# A nanobody against a Neorhizobium DUF6894 protein

The binder covers a mixed surface on a DUF6894 domain-containing protein from Neorhizobium: a largely hydrophobic stretch of strands, a neighbouring helix with acidic side chains, and the loops beside them. All structures and outcomes here are model predictions, and none comes from an experiment.

Target sequence: MQRFFFHINFTGKFITALEGVEFADLDAARNSALRAIRELAADSLAARAKFTLRSARICSEKGEVLAEIFVPEAIREMIPVDLL

Starting nanobody: QVQLQESGGGLVQAGGSLRLSCATSTHLDRLFAVAWFRQAPGKEREFVAVLLVKLKTPDYANSVKNRFTISRDNAKNTVYLQMNSLKPEDTAVYYCAADRVDSDFDDAAEYDNWGQGTQVTVSS

Computed backbone of the complex, before any changes:
């Protein structure tokens, strides 16, 4: 188990995590963030709500940026290429 | 529609601690945010803390940062507010609120689901 810090970037606001979350590895942490982003986007789309989430930044305990999951890319991956 | 029920308020001496609970009628993972607000007599309701549930990230008002901690118990569909080093100015009715979609989570007007409130009184 490793500890990861999820910093959240919204339009106009950046939330710095004060507490870490444990996952087996970075891939597990990345997949958790990706799932959360997609679920929130689906909820906002269904509700016709403004969607301001931009990214989830995954950092180590020492503050190193290990990955960043951007919302546009997360959503685009779900769209068949022939529809773009 | 999410039903919310707060508990854990009471009277405490300055420097003391309390833990508030917010039980929700739905699985926490269905929510964008569960937040705590407070309202002192004659004042507007102010933001205290939020748990961005799916994003696993809390945020806090500057006035309570490092003294208050928000946490959850998924099995009980409950969010907690641990309040340490309490001060008389923390005296208020504390409300929990929940929202299912991305919104301005520190703005009380953005929440449609509220608990009834629990009184916290911090004496000198």
């Amino acid at each position: 188990m490793q500890r990861f810090f999820f910093h959240i970037n919204f339009t106009g606001k950046f939330i710095t995590a004060l507490e870490g979350v444990e996952f087996a590895d970075l891939d597990a942490a990345r997949n958790s963030a990706l799932r959360a982003i997609r679920e929130l986007a689906a909820d906002s789309l269904a509700a016709r709500a403004k969607f301001t989430l931009r990214s989830a930044r995954i950092c180590s305990e020492k503050g190193e940026v290990l990955a960043e999951i951007f919302v546009p890319e997360a959503i685009r991956e779900m769209i068949p290429v022939d529809l773009l | 529609q999410v039903q919310l029920q707060e508990s854990g308020g009471g009277l405490v001496q300055a420097g003391g601690s309390l833990r508030l609970s917010c039980a929700t009628s739905t699985h926490l993972d269905r929510l964008f945010a569960v937040a705590w607000f407070r309202q002192a007599p004659g004042k507007e309701r102010e933001f205290v803390a939020v748990l961005l549930v799916k994003l696993k990230t809390p945020d806090y008002a500057n006035s309570v940062k490092n003294r208050f901690t928000i946490s959850r118990d998924n099995a009980k569909n409950t969010v907690y507010l641990q309040m340490n080093s309490l001060k008389p100015e923390d005296t208020a009715v504390y409300y929990c609120a929940a929202d299912r979609v991305d919104s301005d989570f520190d703005d009380a007007a953005e929440y449609d689901n509220w608990g009834q409130g629990t009184q916290v009184t911090v004496s000198s």

Numbering runs sequentially along each chain, without an antibody scheme. Each trial applies one or more swaps to the parent, meaning the best design so far.

## CDR3 at the helix and adjoining loop

Trial 1 is D102R. The binder's D102 rests on target F51 and T52, hydrogen bonding to T52 and to the backbone of T52 and L53. Once D102R is introduced, the nanobody becomes a weaker predicted binder, with no reliable placement. Arginine probably suits those hydrogen bonds poorly, and it brings positive charge near target K50.

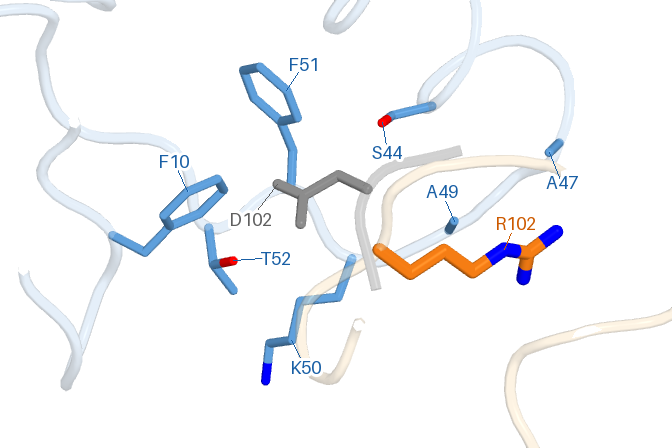
D102R near target K50, F51 and T52, with the old side chain gray, the new one orange and target residues blue. Here and below, any dashes link polar atoms that lie close in one sampled model; the text follows the consensus of the predictions, so the two can differ.

Trial 2, V101I, changes a valine lying against target D43 and A49. For this variant, binding probably deteriorates. No trustworthy complex emerges to show why so small an addition matters.

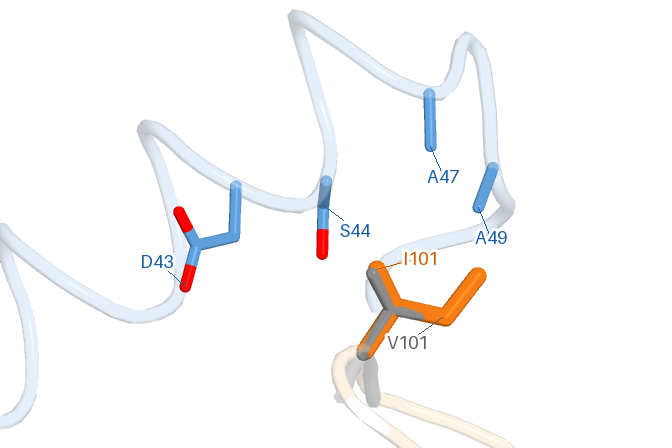
V101I beside target D43, S44, A47 and A49.

Trial 3, D102Y, again replaces the aspartate bonded to target T52 and L53. The predicted verdict is stabilizing, and this becomes the parent. Tyrosine keeps the hydrogen bonds and lies against target F10, K50 and F51. Binder F32 leaves F10, L55 leaves L53, and V101 shifts from A49 to A47. The gain may come from reaching the hydrophobic F10 while staying bonded to the loop.

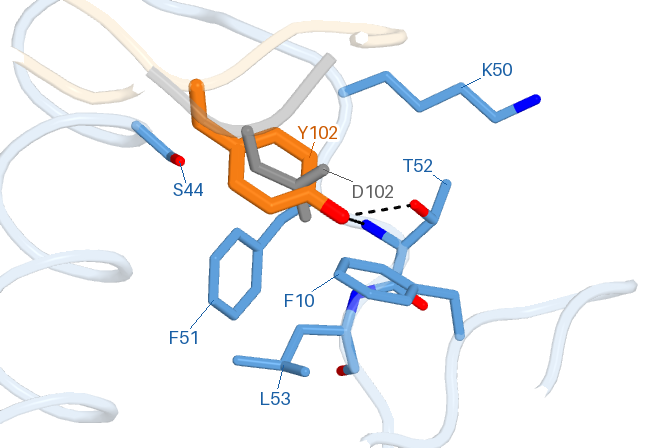
D102Y with target F10, K50, F51, T52 and L53.

## CDR2 across the strands and helix

Trial 4 is L55I/T57I/V101Y. Binder L55 touches target I8 and L40, T57 touches I8 and A17 and bonds to the F6 backbone, and V101 meets A47. With these swaps, the nanobody becomes a far weaker predicted binder and has no convincing pose. Losing the threonine hydroxyl could matter, but the three effects cannot be separated.

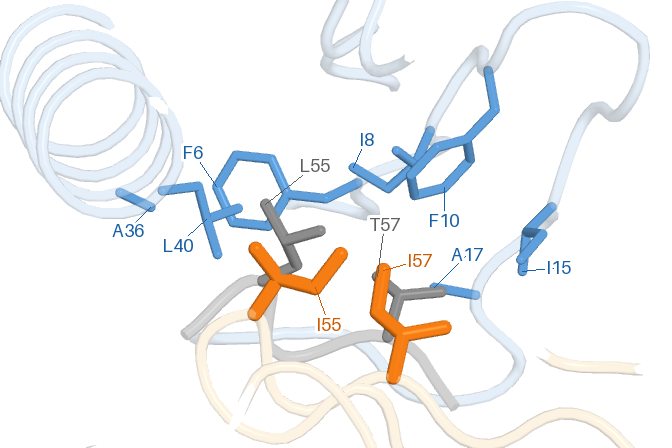
T57I and L55I among target F6, I8, A17 and L40.

Trial 5 is L52W/K56W/D59N. Binder L52 sits on target F10, K56 lies along V21 and F23, and D59 touches I15 and forms a salt bridge with K13. For this variant, binding probably deteriorates. W52 spreads over I8, F10 and I15, but W56 keeps only V21 and N59 loses the bridge. Binder Y102 also lets go of K50, F51 and the T52 backbone, so the added bulk may be unseating CDR3.

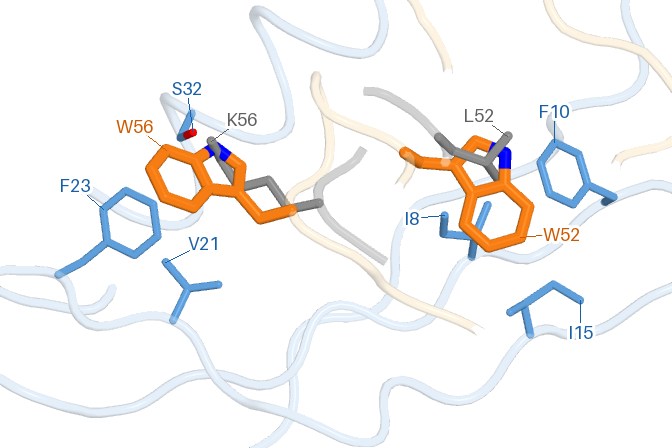
K56W and L52W against target I8, F10, I15, V21 and F23.

Trial 6, K54R, replaces a lysine that rests on target E39 and L40 and pairs with the E39 carboxylate. The computed verdict is destabilizing. Arginine bridges to both E39 and D43 and stays on L40, though it no longer packs against E39. An extra ion pair evidently need not help, perhaps because exposed charges are already well solvated.

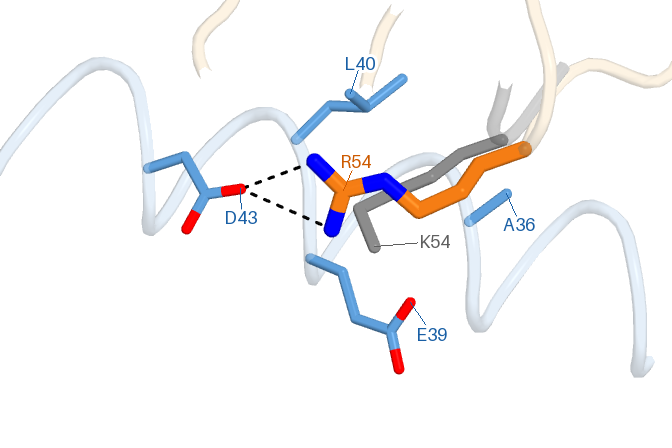
K54R facing target E39, L40 and D43.

## Within and around the two binding loops

Trial 7, S103P, changes a CDR3 serine with no lasting target contact. Once proline is introduced, the nanobody becomes a much weaker predicted binder, and its position is uncertain. Proline restricts the backbone, which may distort this version of the loop.

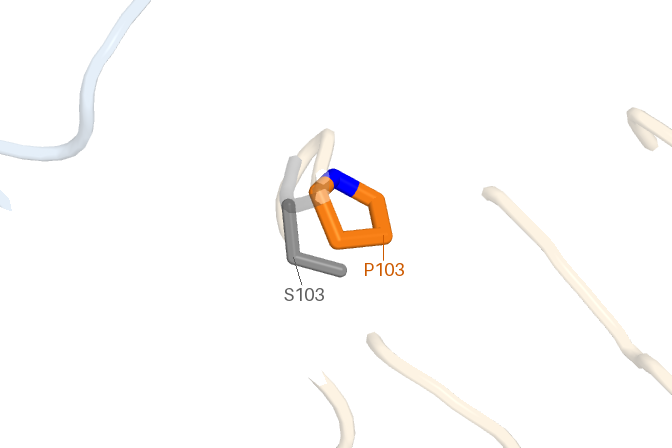
S103P, with no target residue close enough to be drawn.

Trial 8 is L52I/K56E/P58R. Binder L52 contacts target F10, K56 covers V21 and F23, and P58 only grazes I15. For this variant, binding probably deteriorates, and no dependable pose is found. A carboxylate may sit badly on V21 and F23, though either other swap could be responsible.

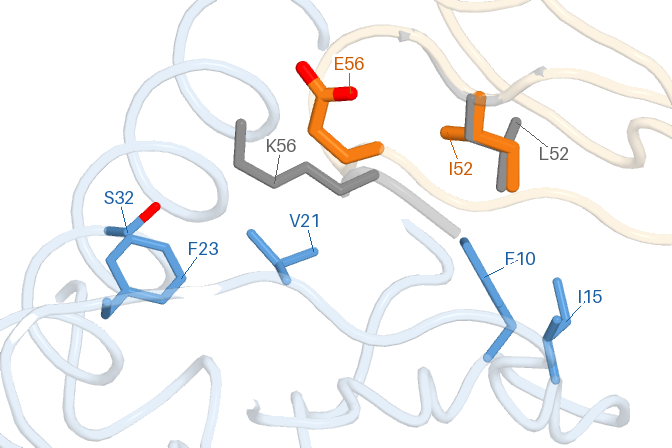
L52I and K56E near target F10, I15, V21 and F23.

Trial 9, V101L, enlarges the valine touching target A47. The predicted verdict is strongly destabilizing, with no credible docking. The loop, as this parent holds it, may lack room for leucine.

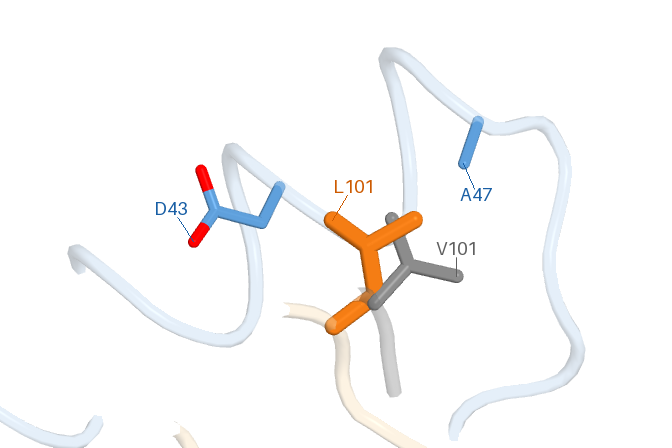
V101L next to target D43 and A47.

Trial 10 is K54R/K56L/Y102E. Binder K54 engages target E39 and L40, K56 covers V21 and F23, and Y102 lies on F10, K50 and F51 while bonding to T52 and L53. Once these swaps are in, the nanobody becomes a tighter predicted binder and the new parent. R54 bridges to E39 and D43, L56 keeps V21 and F23, and E102 retains F10, F51 and the hydrogen bonds. Binder F32 regains F10 and L55 regains L53, while V101 moves to D43 and F105 leaves F10. Leucine plausibly suits the greasy patch better than lysine. Since K54R alone was unfavourable, the gain probably depends on one or both of its companions.

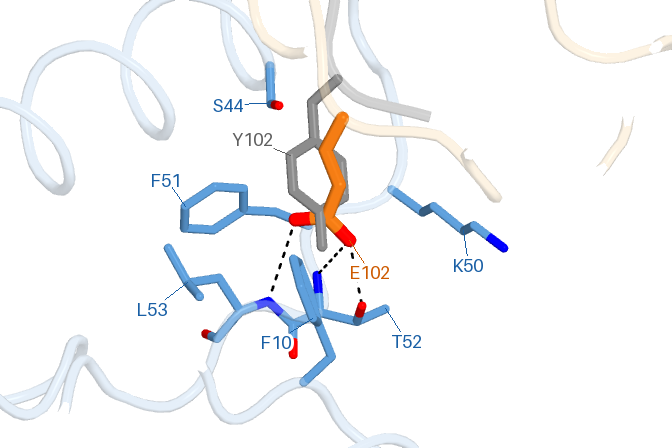
Y102E with target F10, K50, F51, T52 and L53.

Trial 11 is D99A/V101L/S103P. Binder V101 touches target D43, while D99 and S103 make no persistent contact. For this variant, binding probably improves, and it becomes the parent. L101 spans D43 and A47, P103 brushes K50, and A99 stays clear of the target. Binder E110 gains a salt bridge to K50, D59 takes over K13 from D106, and F105 returns to F10, while E102 loses its bond to L53. V101L and S103P each did badly alone in an earlier parent. The combination, or the changed background, may give CDR3 a shape that accommodates them.

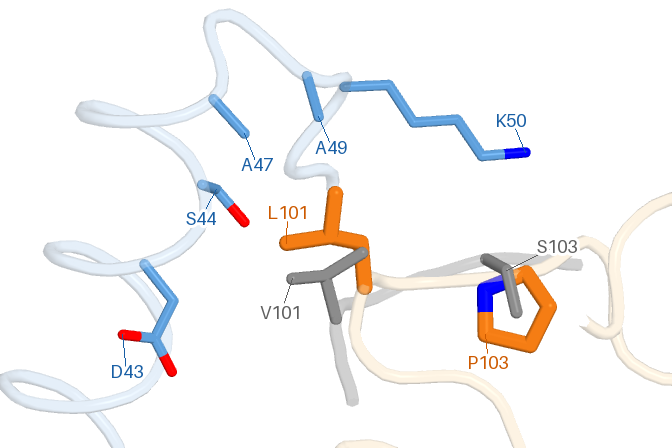
V101L and S103P near target D43, A47, A49 and K50.

## Around the target's K13 and K50

Trial 12, D59N, changes the aspartate that pairs with target K13 and touches I15. The computed verdict is destabilizing. Asparagine keeps I15 but loses the bridge, and binder E102 slips off F51. Because the two side chains are nearly the same size, charge is the likely explanation.

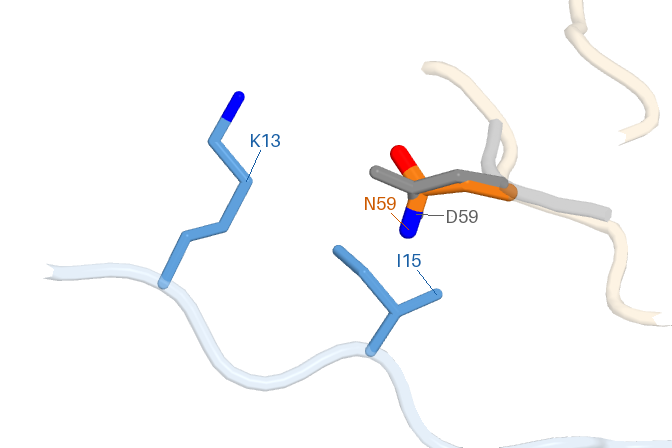
D59N beside target K13 and I15.

Trial 13 is L56M/E102D/D104E. Binder L56 covers target V21 and F23, E102 touches F10 and F51 and bonds to T52, and D104 pairs with K50. With these swaps, the nanobody becomes a weaker predicted binder. M56 keeps its partners, but E104 only skims K50. D102 holds F51 and the T52 bonds and adds a backbone hydrogen bond to K50, yet loses F10. Either acidic swap could account for the decline.

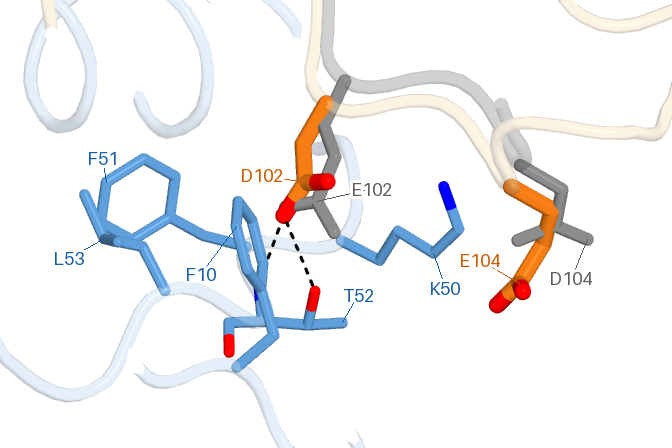
E102D and D104E with target F10, K50, F51 and T52.

Trial 14 isolates E102D, shortening the glutamate that spans target F10, F51 and T52. For this variant, binding probably deteriorates. Aspartate again bonds to K50 and T52 but misses F10, while binder F32 gains F51 and Y60 loses L18. Both tyrosine and glutamate reach F10 and both outdo aspartate, which suggests that reach matters here.

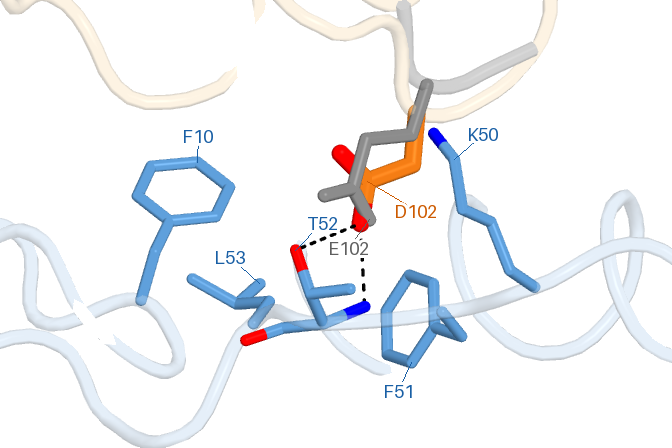
E102D between target F10 and the K50 to L53 segment.

Trial 15, F105L, replaces a ring resting on target F10, K13 and I15. The predicted verdict is stabilizing, and the swap is carried forward. Leucine makes only glancing contact with the same residues, so the contacts do not explain the gain. Relief of crowding is one possibility.

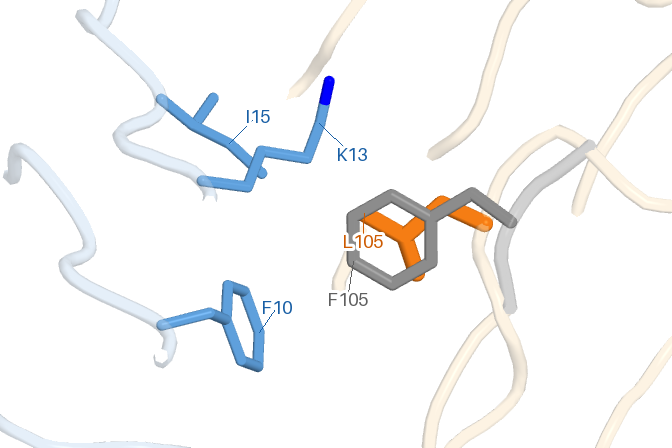
F105L near target F10, K13 and I15.

Trial 16 is R100L/A109D/E110D. Binder R100 and A109 have no regular target partner, and E110 pairs with K50. Once these swaps are introduced, predicted binding is neither tighter nor weaker, so the parent stays. D110 keeps the bridge, L100 and D109 remain off the target, and binder Y60 loses L18. Either acid seems able to reach the flexible lysine.

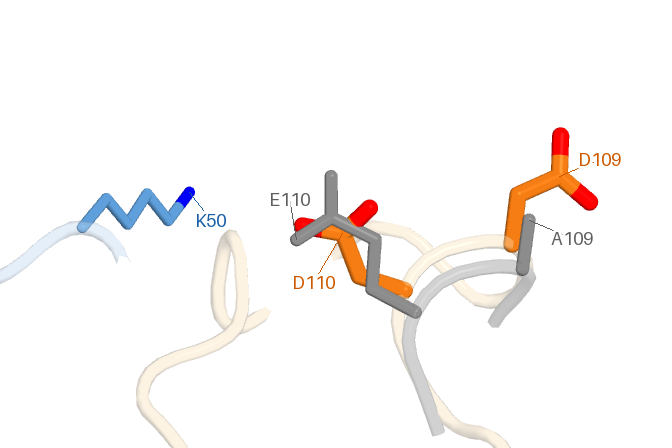
E110D and A109D with target K50.

## What this surface asks of a binder

The best design comes from trial 15 and carries K54R/K56L/D99A/V101L/D102E/S103P/F105L. Its predicted binding is far better than that of the start, and the interface is modelled with confidence.

Final nanobody: QVQLQESGGGLVQAGGSLRLSCATSTHLDRLFAVAWFRQAPGKEREFVAVLLVRLLTPDYANSVKNRFTISRDNAKNTVYLQMNSLKPEDTAVYYCAAARLEPDLDDAAEYDNWGQGTQVTVSS

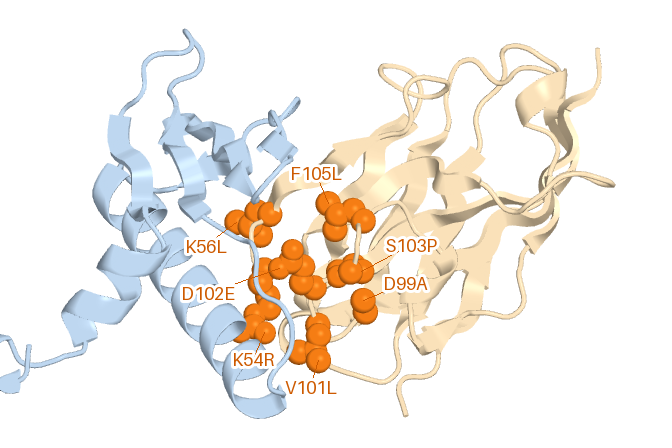
The final complex, with the target pale blue, the binder pale orange and side chains that differ from the start as orange spheres.

The predictions favor a hydrophobic centre of moderate bulk. Binder F32, L52 and L55 cover target I8, F10, L40 and L53, L56 lies on V21 and F23, and framework Y60 meets L18. Binder T57 adds a hydrogen bond to the F6 backbone. Position 102 does best with a side chain that reaches target F10 while bonding to T52, as glutamate and tyrosine do. At 105, leucine is preferred to phenylalanine.

Around that centre, the favored design matches charges. Binder D59 pairs with target K13, the pairing best supported by a single swap. D104 and an acid at 110 face K50, and a basic residue at 54 faces the acidic helix.

The predictions argue against arginine or aspartate at 102 and against asparagine at 59. Variants that add tryptophans or isoleucines to CDR2 also fare poorly, though these are tried only in combination. R54, L101 and P103 are each unfavourable as lone swaps in an earlier parent, so they are best kept with the changes that accompany them.